Designing a minibinder against a Prevotellaceae nuclease domain protein

The target is a PD-(D/E)XK nuclease domain-containing protein from Prevotellaceae, possibly just one domain of it: MALLYSTQKKENFVFEEHFRFILKNIFYLCGFKVSEEQQMSAGRIDLVVETSENIYILELKMSDNGGVVSASYQISSRHYADAYAASSKPVISLALEFDRQSRGLIDWKKL

The starting design is a 64-residue minibinder: MSAEEREIVVRILEDRLIDYLRRNGVPYDEDEIEAAAEFAYDVLVIMLALDADDGFRARRRRRR

The two are predicted to dock like this:
């Protein structure tokens, strides 16, 4: 059933999973190579986007869930960049913070 | 990049995503699609800037 997200909306529940699904599809439709890395380390879902120049490891956290500080910690503690160390492109890790109230990217950090 | 250019690109992203979801029978909330398209655009701008970065600007952005 493809309606799970809508049933959680009225509880004002965190919509991070549906939001990541939407972002994955947007980047895919833009022509980037996109990978989802589910359960690679402790069950955290990451998004990997490859451009012509770089491989981006994107970690998203909501402002009320630790934001860019928590995202930065997870990227470094889970060693995601090490999994791509042998690639021919540079690997860039981005910690991203989304704020539900302002509905936007309010902070980010390149590791 | 102007606010007009941003709005145009975001609209294109929204339209393409909605068309994709509709064709695949996936339900969606227009407000969530708009927010995600705006977020994706802002991340795209960051990635494009980093892709274009030359040796003069190659450095890690610190948490503000």

The site is largely hydrophobic, combining helical target residues such as Phe19, Ile22 and Phe27, strand residues such as Tyr56 and Leu96, and a loop carrying Arg103 and Leu105. The binder's second helix supplies most of the starting interface, helped by the first. All structures and binding effects here are computed, and none comes from an experiment.

Each candidate modifies the reference, the best design so far, and is compared with it. Substitutions are always in the binder, and their contact partners are always in the target.

1. What comes of Ile33 to Leu, Ala36 to Lys, Ala37 to Gln and Asp51 to Gln, all in the second helix? Result: Predicted affinity falls sharply, and no reliable pose emerges. In the reference, Ala36 sits against the target's Phe19 and Ile22, while Asp51 hydrogen-bonds to Thr51, Asn54 and Tyr56. Crowding the first site with lysine or disturbing the second could be responsible.

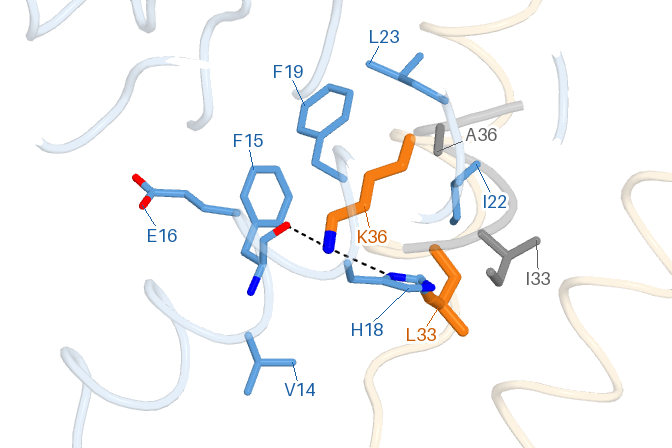
Ala36 to Lys and Ile33 to Leu near target Phe19 and Ile22, with old side chains gray, new ones orange and target residues blue. In every panel, a dashed line is a polar contact in that particular model; the text counts only contacts that most of the models share.

2. How does the binder fare with Leu13 to Ile, Glu34 to Asp, Ala40 to Lys and Arg59 to Tyr? Result: It ranks far worse, and its placement is uncertain. Leu13 originally touches the target's Ile26, and Ala40 meets Ile26 and Phe27; the other two have no stable partners. A long, charged lysine on that hydrophobic surface is a plausible cause.

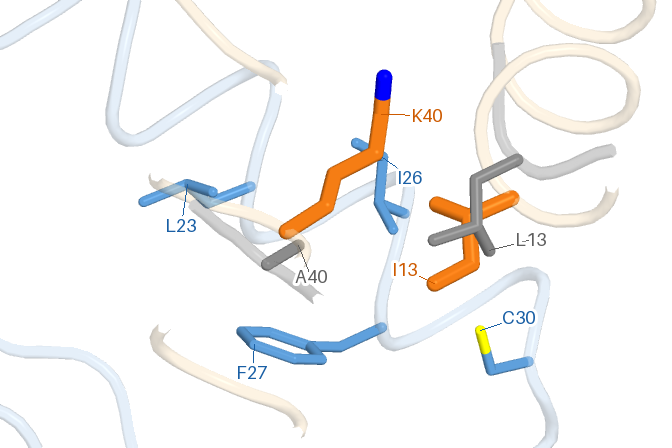
Ala40 to Lys and Leu13 to Ile, overlaid on the reference pose, near target Ile26 and Phe27.

3. What about Leu44 to Val in the second helix and Arg61 to Tyr in the tail? Result: The ranking is essentially unchanged, so the reference stays. Valine keeps leucine's contact with the target's Phe32 and adds Phe27, suggesting that either hydrophobic side chain serves. Position 61 has no lasting contact in either form.

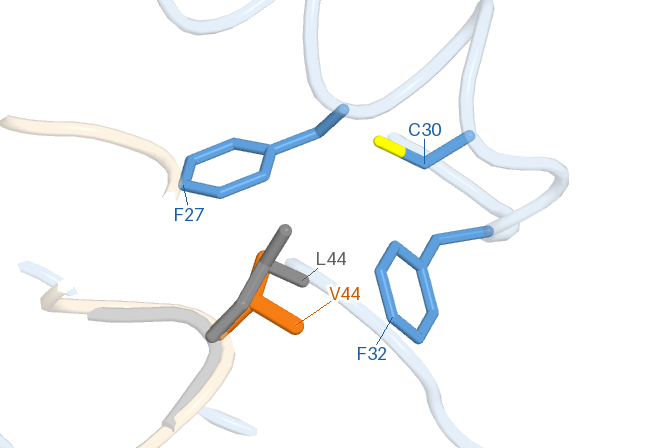
Leu44 to Val beside target Phe27 and Phe32.

4. What is the effect of Glu32 to Ile with Val43 to Phe? Result: The modelled interaction gets weaker. Isoleucine lies against the target's Phe15, His18 and Phe19 but cannot make glutamate's hydrogen bond to His18. Phe43 reaches additional target leucines, 58 and 94, while binder Met47 shifts off Phe27 and Val49, perhaps displaced by the ring.

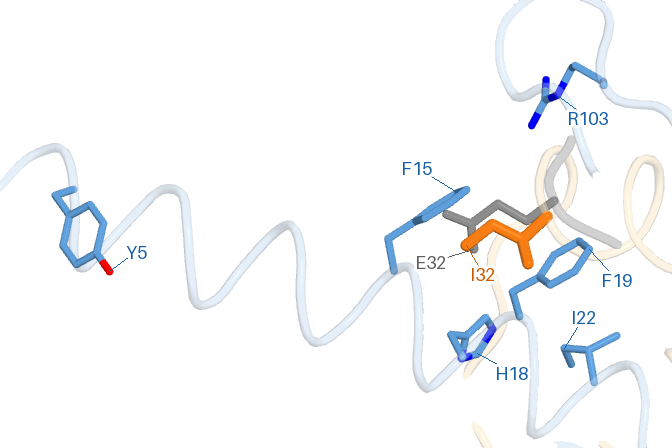
Glu32 to Ile near target Phe15, His18 and Phe19.

5. How do Leu44 to Asp and Ile46 to Met play out? Result: This candidate is a poorer predicted binder. Met46 keeps the target's Trp108 and adds Leu94 and Leu96, but Asp44 only grazes Phe32, which leucine rested against. A charge beside that aromatic ring probably costs more than methionine returns.

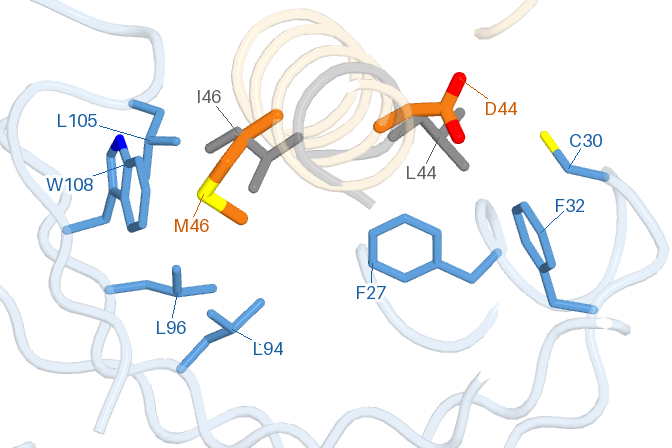
Ile46 to Met and Leu44 to Asp with target Phe32, Leu94, Leu96 and Trp108.

6. What follows from Leu21 to Phe in the first helix, plus Ala35 to Leu and Glu38 to Leu in the second? Result: Predicted affinity rises, and this becomes the reference. Leu21 only brushed the target's own Phe21, whereas the new ring packs against it, Ile22 and Asn25. Position 35 still touches Arg103, position 38 still skims it, and binder Asp31 gains a salt bridge to it. Broader hydrophobic coverage may help, though no substitution is tested alone.

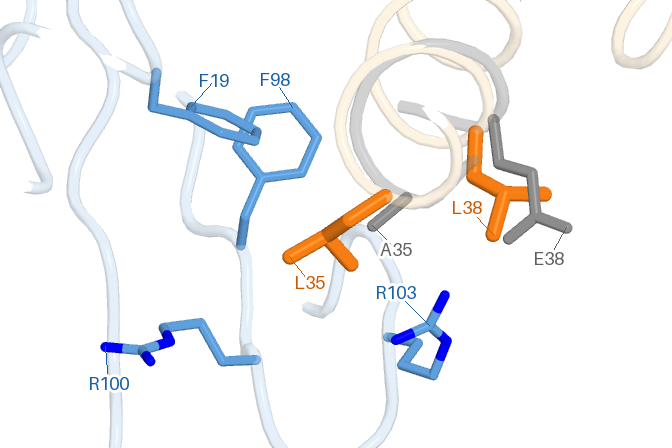
Ala35 to Leu and Glu38 to Leu near target Phe98 and Arg103.

7. Where do Leu35 to Gln and Phe39 to Leu leave the design? Result: It ranks worse. Gln35 adds the target's Phe19 and Phe98 to its Arg103 contact, and Leu39 retains Phe19, Leu23 and Phe98 while adding Leu60 and Leu105. These gains do not explain the decline, although a polar amide may suit the aromatic patch poorly.

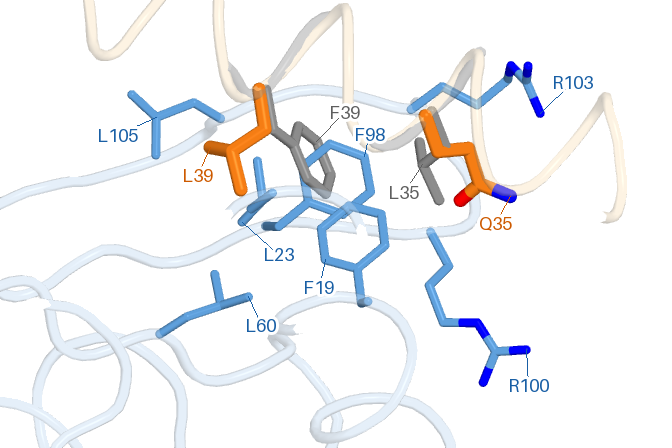
Phe39 to Leu and Leu35 to Gln among target Phe19, Phe98 and Arg103.

8. What happens with Ala36 to Arg, Phe39 to Tyr and Val43 to Ile? Result: The predicted effect is negative. Arg36 brings a charge to alanine's hydrophobic partners, the target's Phe19 and Ile22. Tyr39 exchanges Leu23 for Gly104, Ile43 adds Phe98, and binder Asp31 loses its salt bridge. The added polarity at 36 and 39 is a likely burden.

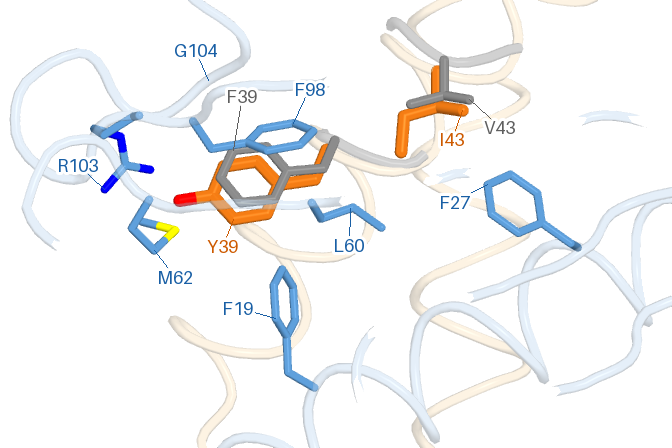
Phe39 to Tyr and Val43 to Ile near target Phe19, Phe27, Phe98 and Gly104.

9. How does Phe39 to Val perform alongside Arg64 to Gln in the tail? Result: The candidate is a better predicted binder, and both substitutions carry forward. Valine keeps the target's Phe19 and Leu23 and trades Phe98 for Gly104; position 64 stays clear of the interface. Binder Arg6 now hydrogen-bonds to the Arg103 backbone and Val43 reaches Leu105, although Asp31's salt bridge goes. The compact valine may let the target loop settle differently.

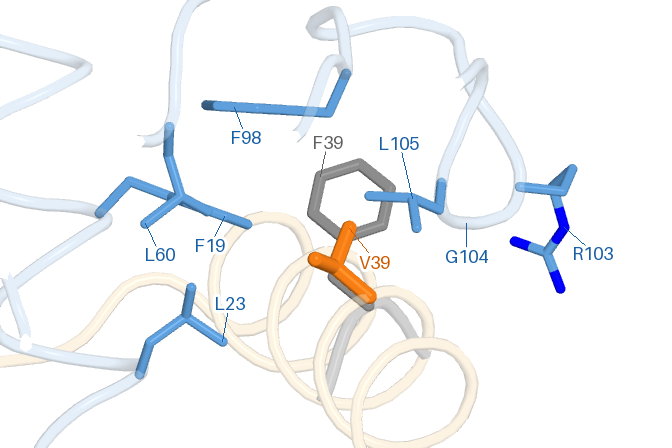
Phe39 to Val near target Phe19, Leu23, Phe98 and Gly104.

10. What do Asp31 to Val and Val43 to Tyr do? Result: Predicted affinity falls. Position 31 has little contact to lose. Tyr43 hydrogen-bonds to the backbone of the target's Glu59 but gives up Leu105, as does binder Asp42. The bulky ring may push the helix away from that loop.

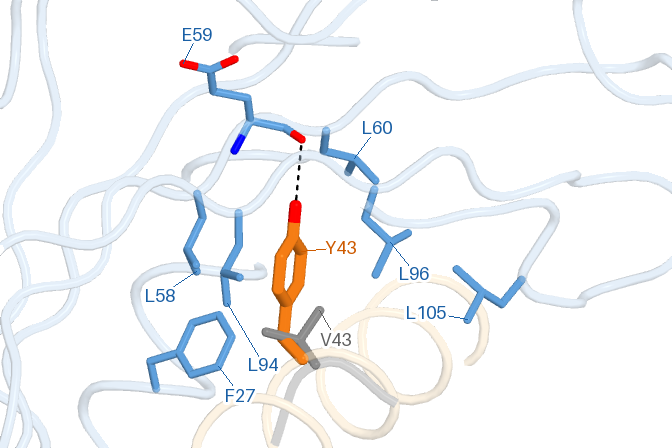
Val43 to Tyr with target Phe27, Glu59 and Leu105.

11. And Ile33 to Val with Phe56 to Leu, both in the second helix? Result: The predicted effect is neutral, and neither is kept here. The shorter valine loses only a glancing contact with the target's Ile22, and binder position 56 has no steady partner either way.

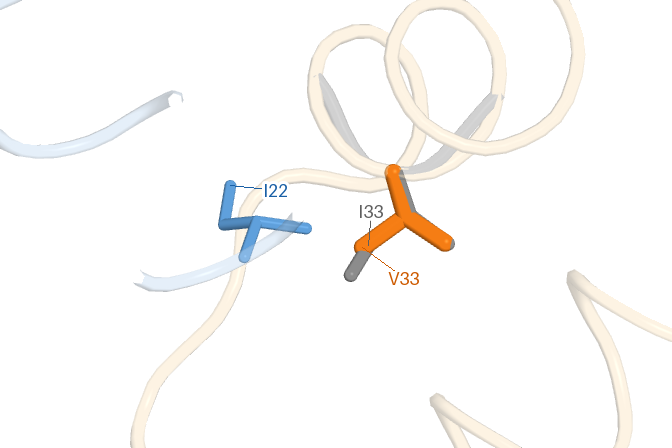
Ile33 to Val near target Ile22.

12. How does a candidate with Tyr20 to Glu, Leu35 to Phe and Asp42 to Glu compare? Result: The modelled interaction weakens. Glu20 still touches the target's Leu29, but sets a charge against it. Phe35 extends leucine's contacts to Asp99 and Arg103. The longer Glu42 loses the hydrogen bond to the Leu105 backbone, and binder Arg6 loses its own to Arg103, which may outweigh Asp31's restored salt bridge.

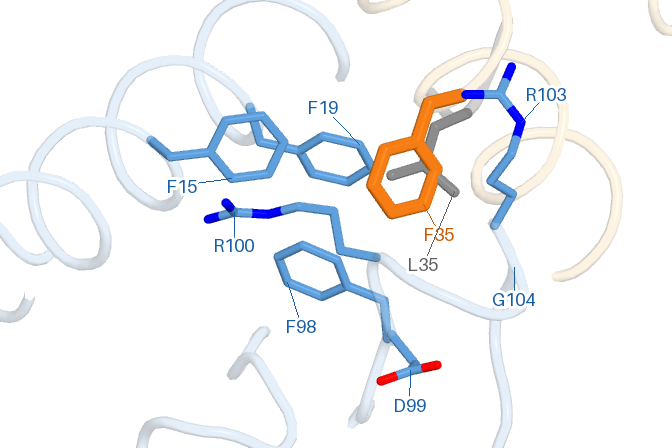
Leu35 to Phe among target Phe15, Phe19, Phe98 and Arg100.

13. What is the outcome of Arg6 to Ser, Phe21 to Tyr, Val39 to Ala and Asp42 to Ala? Result: This is a much poorer predicted binder. Ser6 and Ala42 drop the hydrogen bonds to the target backbone at Arg103 and Leu105. Tyr21 loses Asn25, and Ala39 exchanges Leu23 and Gly104 for Phe98. Together, the shorter side chains probably loosen the hold on the loop.

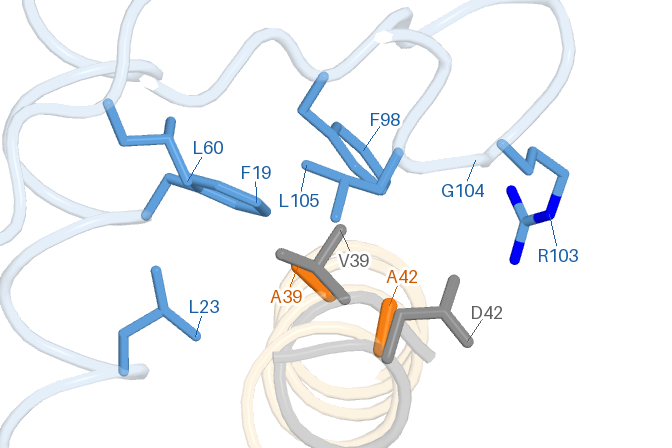
Val39 to Ala and Asp42 to Ala near target Phe19, Gly104 and Leu105.

14. What happens when Leu13 to Ile and Leu17 to Tyr, in the first helix, join Met47 to Gln? Result: Predicted affinity falls steeply. Ile13 keeps the target's Ile26, and Tyr17 swaps Leu29 for Ile22. Gln47 preserves the backbone hydrogen bond with Tyr56 but abandons Phe27 and Val49, suggesting that this pocket favors a nonpolar side chain. Binder Arg16 and Glu32 also lose hydrogen bonds.

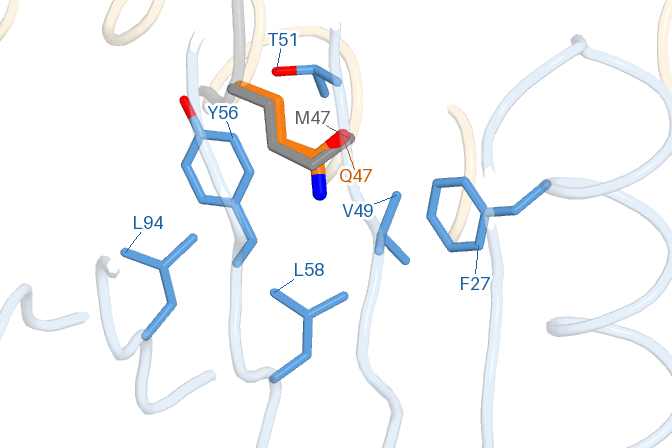
Met47 to Gln with target Phe27, Val49 and Tyr56.

15. How do Arg16 to Met, Leu17 to Ala, Val43 to Ile and Phe56 to Leu fare together? Result: The candidate ranks better and becomes the reference. Met16 packs against the target's Leu29, replacing a hydrogen bond to its backbone. Ala17 largely withdraws from Asn25, Ile26 and Leu29, while binder Phe21 and Ile33 gain Ile22. Ile43 keeps valine's partners, and Leu56 remains unengaged. The helices may seat more snugly, but the credit cannot be divided.

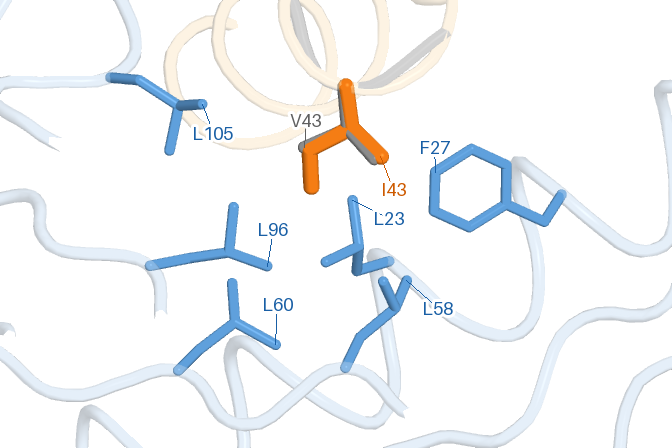
Val43 to Ile among target Phe27, Leu58, Leu96 and Leu105.

16. What comes of Phe21 to Tyr, Leu35 to Met, Ala36 to Tyr and Ile43 to Tyr? Result: The modelled interaction gets much weaker. Tyr21 loses nearly all of phenylalanine's packing, and Met35 retains only the target's Phe98. Tyr36 adds His18, which loses its hydrogen bond with binder Glu32, and Tyr43 exchanges Leu105 for Leu23. The larger side chains at 36 and 43 may wedge the surfaces apart.

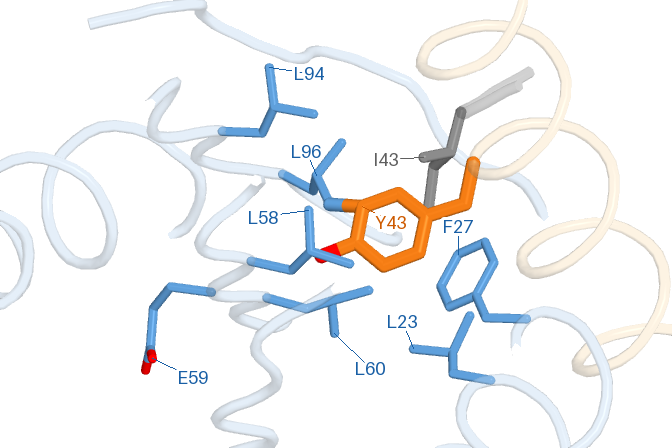
Ile43 to Tyr near target Leu23, Phe27, Leu58 and Leu96.

17. What about Leu35 to Ile, Leu38 to Lys, Val39 to Glu and Met47 to Phe? Result: The predicted effect is strongly negative. Ile35 leaves the target's aromatic patch for Arg103, and Lys38 loses Arg103, perhaps through charge repulsion. Glu39 puts a charge against Phe19 and Phe98, probably at a cost. Phe47 packs more widely but loses the backbone hydrogen bond with Tyr56. Binder Arg6, Glu34 and Asp42 lose their polar links to the loop.

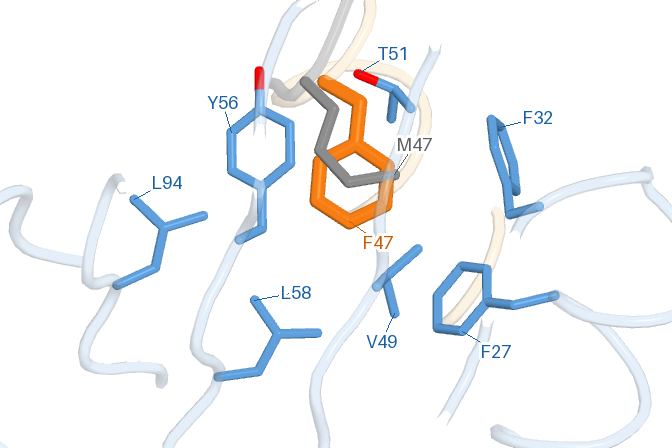
Met47 to Phe with target Phe27, Val49, Tyr56 and Leu58.

18. How do Arg11 to Gly and Ile18 to Arg, in the first helix, affect the design? Result: It ranks worse. Neither position holds a target contact before or after, so the interface offers no explanation. Glycine may destabilize the helix, or arginine may disturb the binder's internal packing.

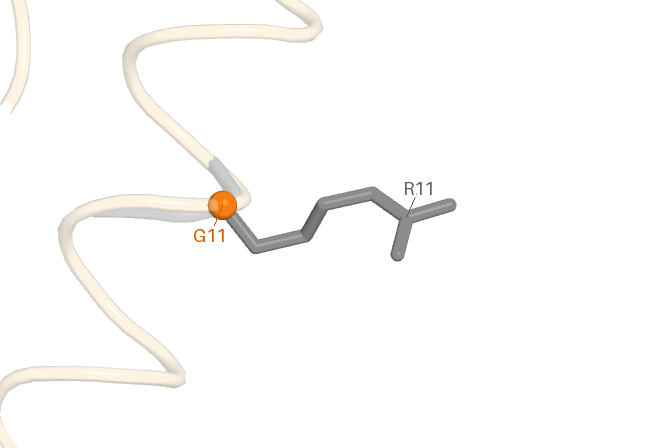
Arg11 to Gly, with no target residue close enough to draw.

19. What follows from Val26 to Ala, in the connecting loop, with Glu32 to Met and Asp42 to Ser? Result: Predicted affinity falls. Ala26 loses a faint contact with the target's Phe21. Met32 spreads onto Phe19 and Ile22 but cannot keep the His18 hydrogen bond, and Ser42 loses the one to Leu105. The extra packing apparently does not repay these losses.

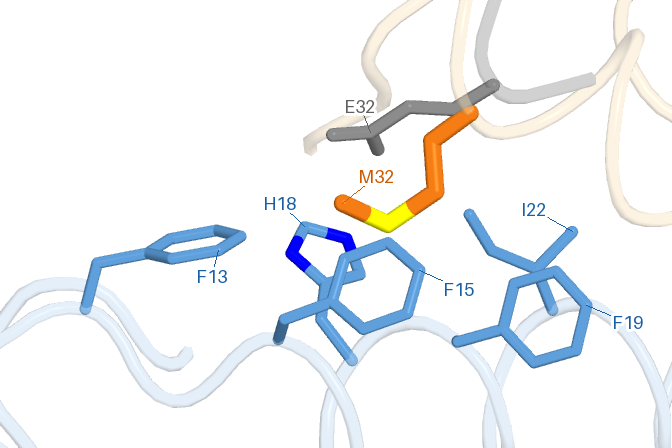
Glu32 to Met near target Phe15, His18, Phe19 and Ile22.

The best design is candidate 15, which also carries the substitutions of candidates 6 and 9. It ranks far better than the start and has a confidently predicted interface: MSAEEREIVVRILEDMAIDYFRRNGVPYDEDEIELAALVAYDILVIMLALDADDGLRARRRRRQ

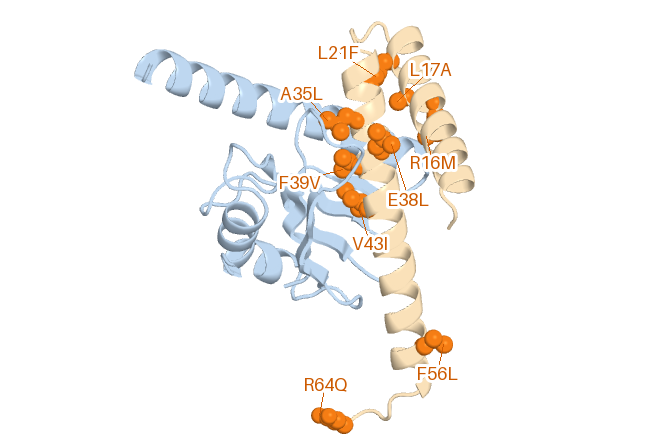
The final complex, with the target pale blue, the binder pale orange and side chains that differ from the start as orange spheres.

What does this target want from a binder? The predictions favor a hydrophobic second-helix face with carefully sized side chains, though the evidence comes from combined substitutions. That means alanine at 36 and 40 against the target's Phe19, Ile22 and Phe27, leucine at 35 by Phe15 and Phe98, and valine at 39 beside Gly104. Isoleucine or valine suits 43, leucine or valine suits 44, and Met47 fits among the target's Phe27, Val49 and Tyr56. From the first helix, Leu13, Met16, Tyr20 and Phe21 cover the target helix.

The favored polar anchors are binder Glu32 to His18, Arg6 and Asp42 to the backbones of Arg103 and Leu105, and Asp51 to Thr51, Asn54 and Tyr56. The predictions argue against charges at 36, 39, 40 or 44, aromatic rings at 43, and trading these hydrogen bonds for extra packing.